# Editing a helical minibinder against a cupin domain

The target was a cupin type-2 domain-containing protein, a member of a family known for its small β-barrel fold.

Target sequence: MKIIRSKSFTGDRAWAALDIANMNGITTRLHWTDQPYKWHVNDGEEVFVVLDGQVRMCYREEGVEKETLLEAGDIFYAAVGTEHVARPLGEARILVIETEGSV

Its binding site combined strands and loops, and faced two helices of a 75-residue minibinder.

Starting binder sequence: QSEAERLRAAYRELVREMHQFFYEQQEEVAKYVESREEFRAVNREFDAAEDAFYEEARAIYERLLRRVERREAAQ

On the target, the site ran from a loop carrying Asp12 and Arg13, along the stretch from Asp34 to Asp43, to the neighborhood of Gly81, Glu83 and Val103. Every structure and change in binding described here was computed, and none was measured. In each round, a script edited the best design so far, called the parent.

## The central site and its charged borders

Round 1 combined Q26W, E27F and F39M. The binder's Gln26 had rested on target Lys38, Glu27 had grazed target Trp39, and Phe39 had covered target Trp39, His40 and Val41. The variant scored far below the parent. It could not be placed reliably on the target, so no contacts explained the loss.

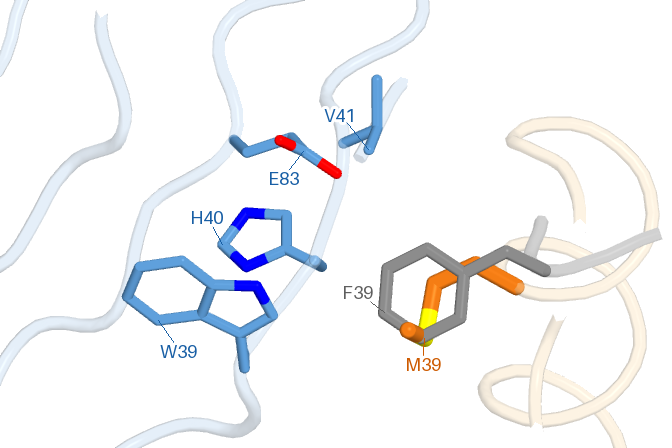
F39M beside target Trp39, His40 and Val41, with the old side chain in gray, the new one in orange and target residues in blue. Each close-up shows one of several predicted models, with close polar atoms joined by dashes; only those that persist from model to model count as bonds in the text.

Round 2 made R36K, N43Y and Y54E. Binder Arg36 and Asn43 had hydrogen-bonded to the target backbone at Gly81 and Trp39, respectively, while Tyr54 lay against target Arg13. Together the edits were predicted to impair binding severely, and the pose became uncertain. Crowding by the larger tyrosine was one possible cause.

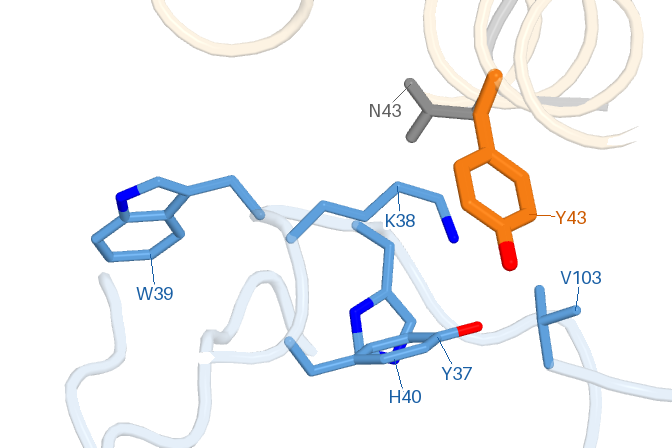
N43Y, laid onto the parent's pose, near target Tyr37, Lys38 and Trp39.

In round 3, R36Y, F39M and D51Y replaced the binder's contact with target Gly81, its cover over target Trp39 to Val41, and its salt bridge to target Arg13. The result was inferior by the score. No dependable arrangement emerged, and the edits' effects could not be separated.

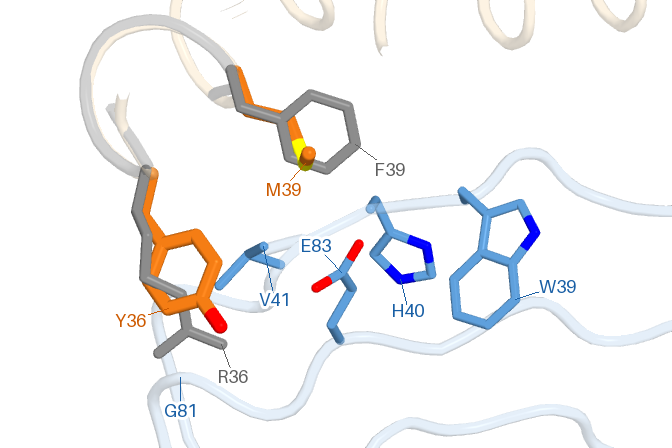
F39M and R36Y near target Trp39, Val41 and Gly81.

Round 4 tried D47E alone, lengthening a binder acid that paired with target Lys38. The score was about the same, and the parent stayed. The glutamate only brushed the lysine, so the extra reach apparently offered nothing.

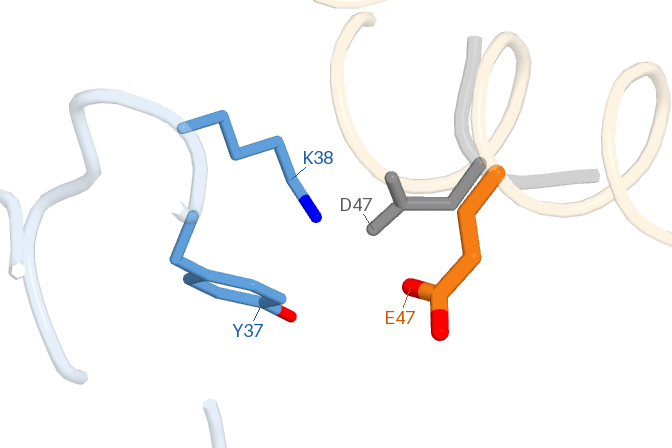
D47E beside target Tyr37 and Lys38.

Round 5 made the same exchange, D51E, at the binder's salt bridge to target Arg13. It was computed to be roughly neutral and was not kept. The bridge survived, suggesting that either length of acid could serve here.

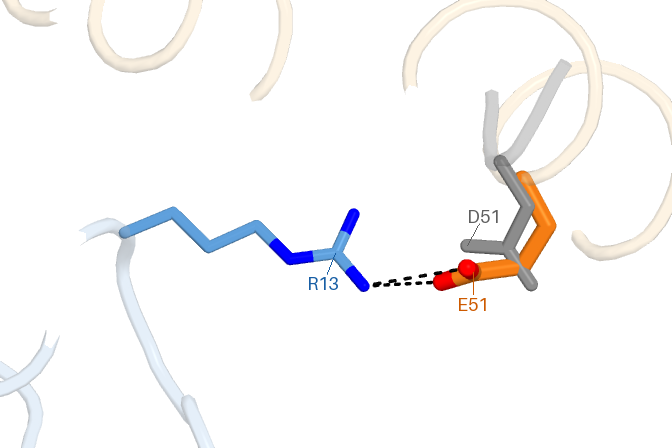
D51E beside target Arg13.

Round 6 brought R36W, N43Q and D47W, at binder positions that had bonded to the backbone of target Gly81 and Trp39 and to the charge of target Lys38. The combination was computed to be highly unfavorable. Its placement was unresolved, though trading charged side chains for bulky tryptophans may have cost both polar bonds and fit.

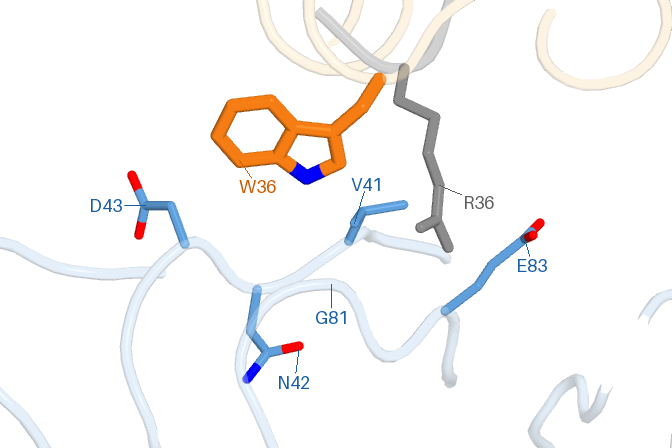
R36W near target Val41, Gly81 and Glu83.

Round 7 changed one residue, R16L. Binder Arg16 had formed a salt bridge with target Asp34 and met target Gln35 through packing and a backbone hydrogen bond. Leucine scored far below the parent, leaving no trustworthy pose. Its side chain can neither pair with an acid nor donate a hydrogen bond, so the arginine was probably a polar anchor.

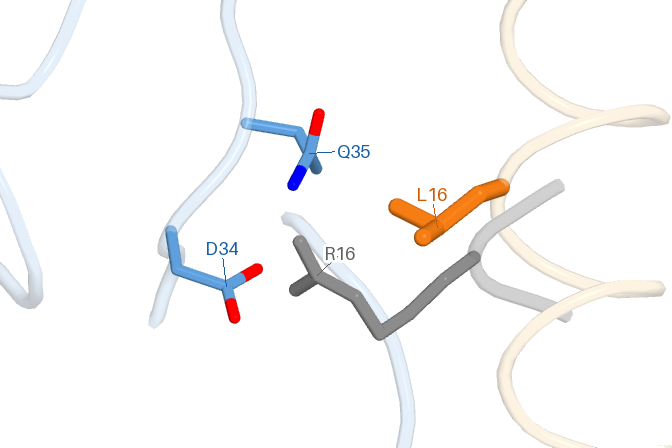
R16L beside target Asp34 and Gln35.

Round 8 joined E27K, F39L and Y54K. Binder Glu27 had skimmed target Trp39, Phe39 had lain across target Trp39 to Val41, and Tyr54 had leaned on target Arg13. This design was greatly inferior by the score and had no well-defined position. A lysine near the target's arginine might have been repelled, but that edit was not isolated.

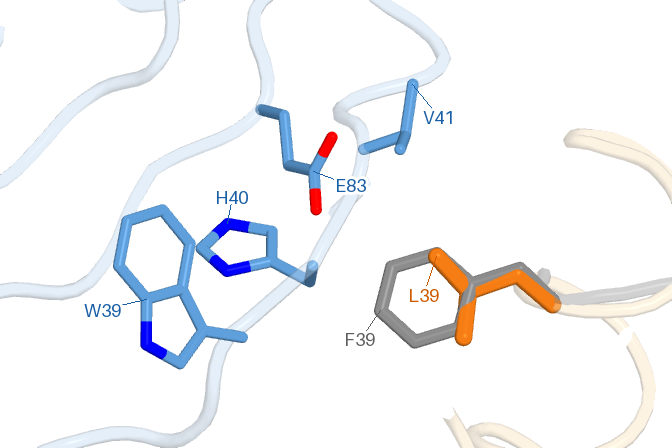
F39L, superimposed on the parent's pose, near target Trp39, His40 and Val41.

Round 9 introduced F39P, R40V and R58K. Next to the patch covered by binder Phe39, Arg40 had hydrogen-bonded to the backbone of target Val41 and Asn42; farther along, binder Arg58 had paired with target Asp12. The set was predicted to impair binding, and the complex was uncertain. Proline tends to disrupt helices, which may have contributed.

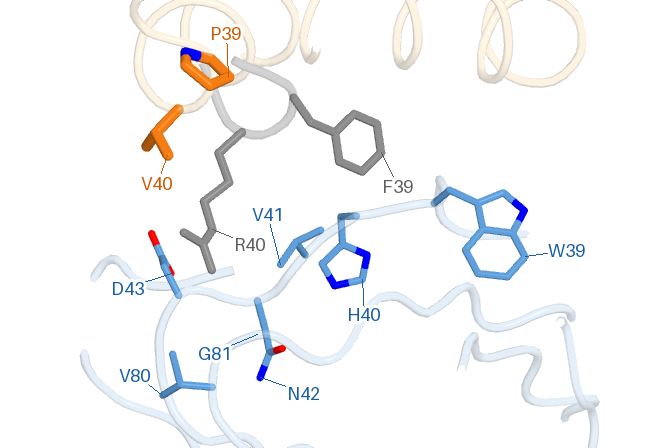
R40V and F39P, laid onto the parent's pose, along target Trp39 to Asp43.

## Around the target's Arg13 and Lys38

Round 10 trimmed a side chain on the binder's first helix with V15A, where valine had pressed against target Arg13. The edit was predicted to improve binding, and this design became the parent.

Binder Ala15 only grazed target Asp12 and Gln35. Elsewhere, binder Tyr11 settled on target Asp12, and binder Arg44 and Glu50 formed salt bridges with target Asp43 and Arg13, respectively, although binder Asn43 lost its bond to the target backbone. Removing bulk may have let the helices sit more comfortably.

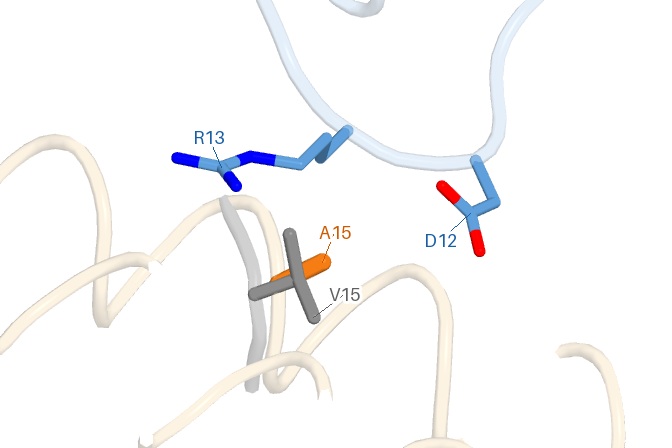
V15A beside target Asp12 and Arg13.

Round 11 used D47N to neutralize the binder aspartate paired with target Lys38. It scored below the new parent. Asparagine still hydrogen-bonded to the lysine, which gained a salt bridge from binder Glu50, but binder Arg44 lost its bridge to target Asp43. Since glutamate had been tolerated at position 47, negative charge seemed to be what mattered.

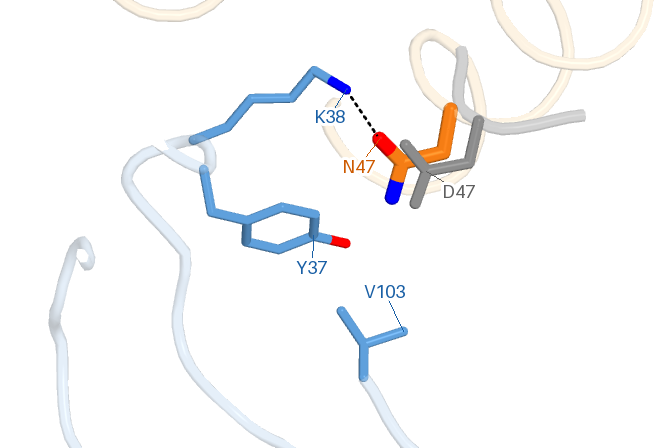
D47N near target Tyr37, Lys38 and Val103.

Round 12 applied Y11R, R44Y and D51K to binder residues that had touched target Asp12, Asp43 and Arg13, in that order. The changes were computed to be strongly unfavorable, with no reliable docking arrangement. Reversing the charge opposite target Arg13 was a plausible cause, as was removing the charge opposite Asp43.

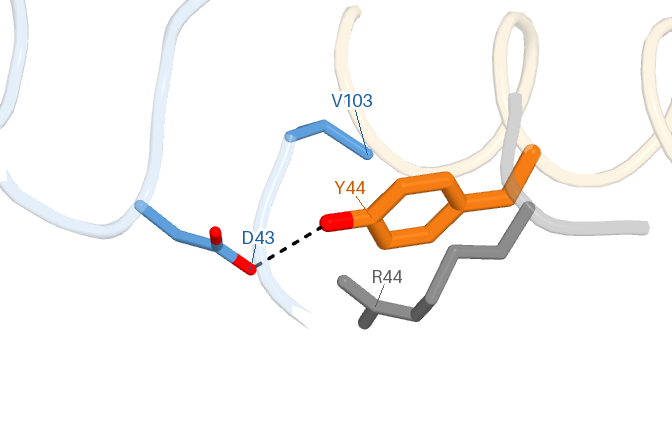
R44Y near target Asp43 and Val103.

## The target's Val41 strand and Gln35 loop

Round 13 combined Q26Y, R36F and F39R. Binder Gln26 had contacted target Lys38, Arg36 had touched target Val41 and bonded to the Gly81 backbone, and Phe39 had covered target Trp39 to Val41. The design was superior by the score, and all three edits were carried forward.

Binder Tyr26 kept the lysine contact and added a hydrogen bond to the backbone of target Trp39. Binder Phe36 rested on target Val41, while Arg39 formed a salt bridge with target Glu83, despite the like charge of target Arg60 nearby. Binder Asn43 also gained hydrogen bonds to target Tyr37 and Lys38, and Arg44 reached target Val103. The new polar bonds may have outweighed the lost packing, but no single edit could take the credit.

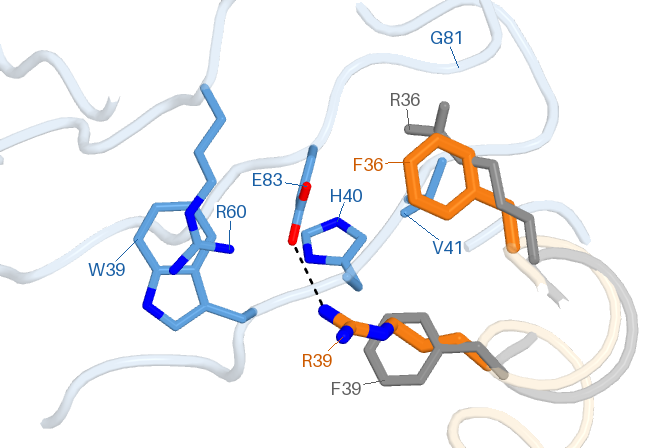
F39R and R36F among target Val41, Arg60, Gly81 and Glu83.

Round 14 made H19Y, R40I and D47N. Binder His19 had nestled against target Ala14 and Gln35, bonding to the Pro36 backbone. Binder Arg40 had bonded to the backbone of target Val41 and Asn42, and Asp47 had engaged target Tyr37 and Lys38. The variant scored far below the parent. Tyrosine added contact with target Trp15, isoleucine gave up the backbone bonds, and asparagine exchanged a salt bridge for a hydrogen bond. This round alone could not apportion the loss.

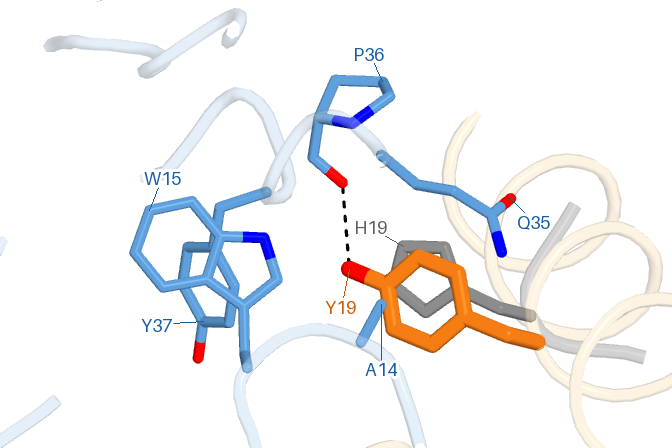
H19Y near target Ala14, Trp15, Gln35 and Pro36.

Round 15 tested H19Y by itself, again replacing the histidine beside target Ala14, Gln35 and Pro36. It was predicted to impair binding greatly. The tyrosine kept those contacts and hydrogen-bonded to target Trp15, but binder Arg16 lost its salt bridge to target Asp34 and its packing against Gln35. The larger ring may have won its contacts at the expense of that neighboring anchor.

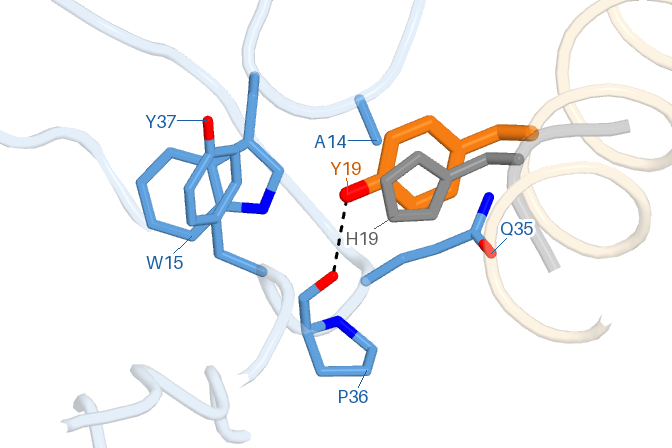
H19Y with target Ala14, Trp15 and Gln35 to Tyr37.

Round 16 introduced A4S, R40I and R44K. Binder Ala4 had no lasting contact with the target. Binder Arg40, besides its backbone bonds, had touched target Val41, Asp43 and Val103, while Arg44 had engaged target Asp43, Gly101 and Val103. The trio was computed to be favorable and became part of the parent.

Binder Ser4 stayed out of the interface, Ile40 lay against target Val41 and Asp43, and Lys44 preserved the arginine's contacts. Binder Asn43 gained packing on target Val103 but lost its bond to Lys38. A compact hydrophobic side chain may suit the surface by target Val41, although the contacts did not clearly explain the gain.

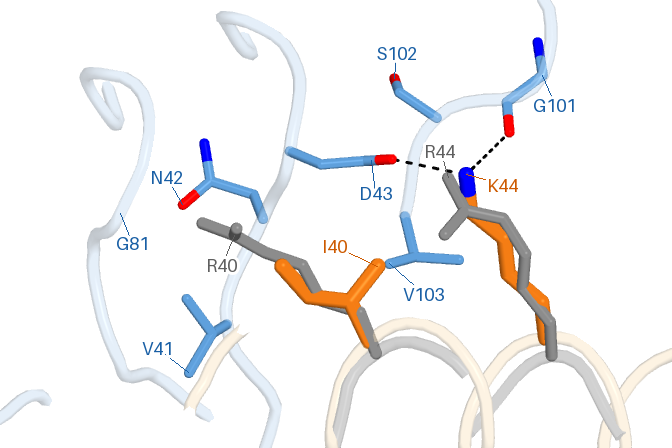
R40I and R44K near target Val41, Asp43, Gly101 and Val103.

Round 17 applied H19Y to this new parent, whose histidine still met target Ala14, Gln35 and Pro36. The variant was inferior by the score. Tyrosine again reached target Trp15, and binder Arg16 lost its backbone hydrogen bond with target Gln35, as it had in round 14. Every design with Tyr19 had thus disturbed Arg16, supporting the idea that the ring was too large.

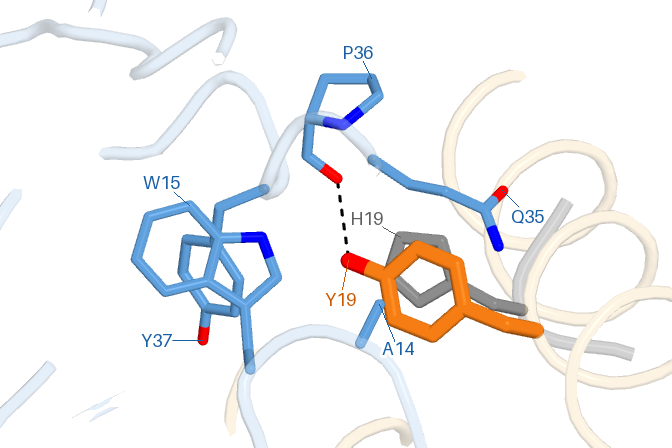
H19Y beside target Trp15, Gln35 and Pro36.

## Between the target's Tyr37 and Val103

Round 18 made N43H, where the binder's asparagine had hydrogen-bonded to target Tyr37 and touched Val103. Histidine scored below the parent. It retained both interactions and added packing against target Tyr37, Lys38 and His40, while binder Asp47 lost its packing on Tyr37. The ring may have crowded a space better suited to a small amide.

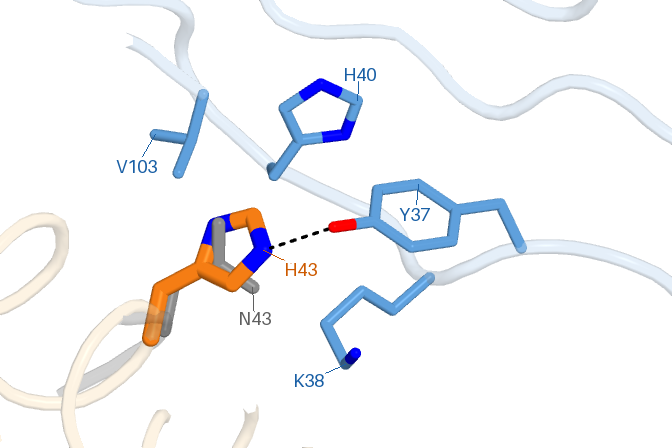
N43H among target Tyr37, Lys38, His40 and Val103.

Round 19 combined Y11H, M18L and N43H. Binder Tyr11 had rested on target Asp12, Met18 had no steady partner on the target, and Asn43 had met target Tyr37 and Val103. The set was computed to be very unfavorable. Binder His43 behaved as before, but His11 made no stable contact, and Arg58 lost its salt bridge to target Asp12. Loosening the hold on that loop may have deepened the loss, though an effect of M18L could not be excluded.

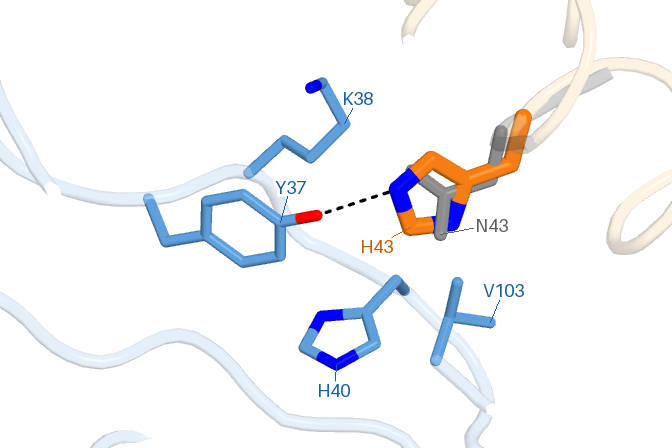
N43H beside target Tyr37, Lys38, His40 and Val103.

## The interface as a whole

The best design came from round 16 and carried A4S, V15A, Q26Y, R36F, F39R, R40I and R44K. It scored far above the starting design, and its interface was predicted with confidence.

Final binder sequence: QSESERLRAAYRELAREMHQFFYEQYEEVAKYVESFEERIAVNKEFDAAEDAFYEEARAIYERLLRRVERREAAQ

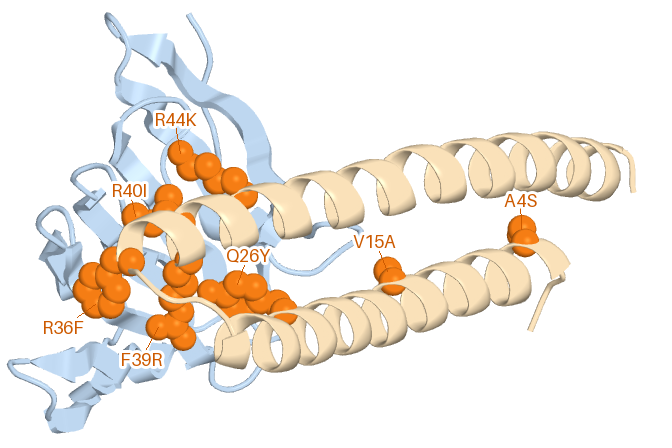
The final complex, with the target in pale blue, the binder in pale orange and side chains that differ from the start as orange spheres.

On the binder's first helix, the predictions favored arginine at 16 against target Asp34 and Gln35, histidine beside it at 19, and a small residue at 15. The best model also placed binder Arg12 against target Trp32 and Asp34, and tyrosines at 23 and 26 along target Lys38. It held target Asp12 with binder Tyr11 and Arg58, and target Arg13 with binder Glu50, Asp51 and Tyr54.

On the second helix, the predictions favored a small polar residue at 43 and an acid at 47, facing target Tyr37 and Lys38, and accepted either acid at 51. They also favored hydrophobic side chains at 36 and 40 over target Val41, arginine at 39 toward target Glu83, and a positive charge at 44 toward target Asp43, although these choices, like Tyr26, were tested only in combinations.

The changes to avoid, by these predictions, were leucine in place of binder Arg16, loss of the charge at 47, and bulkier rings at 19 or 43. Those rings touched more of the target yet scored lower, apparently because they unsettled their neighbors.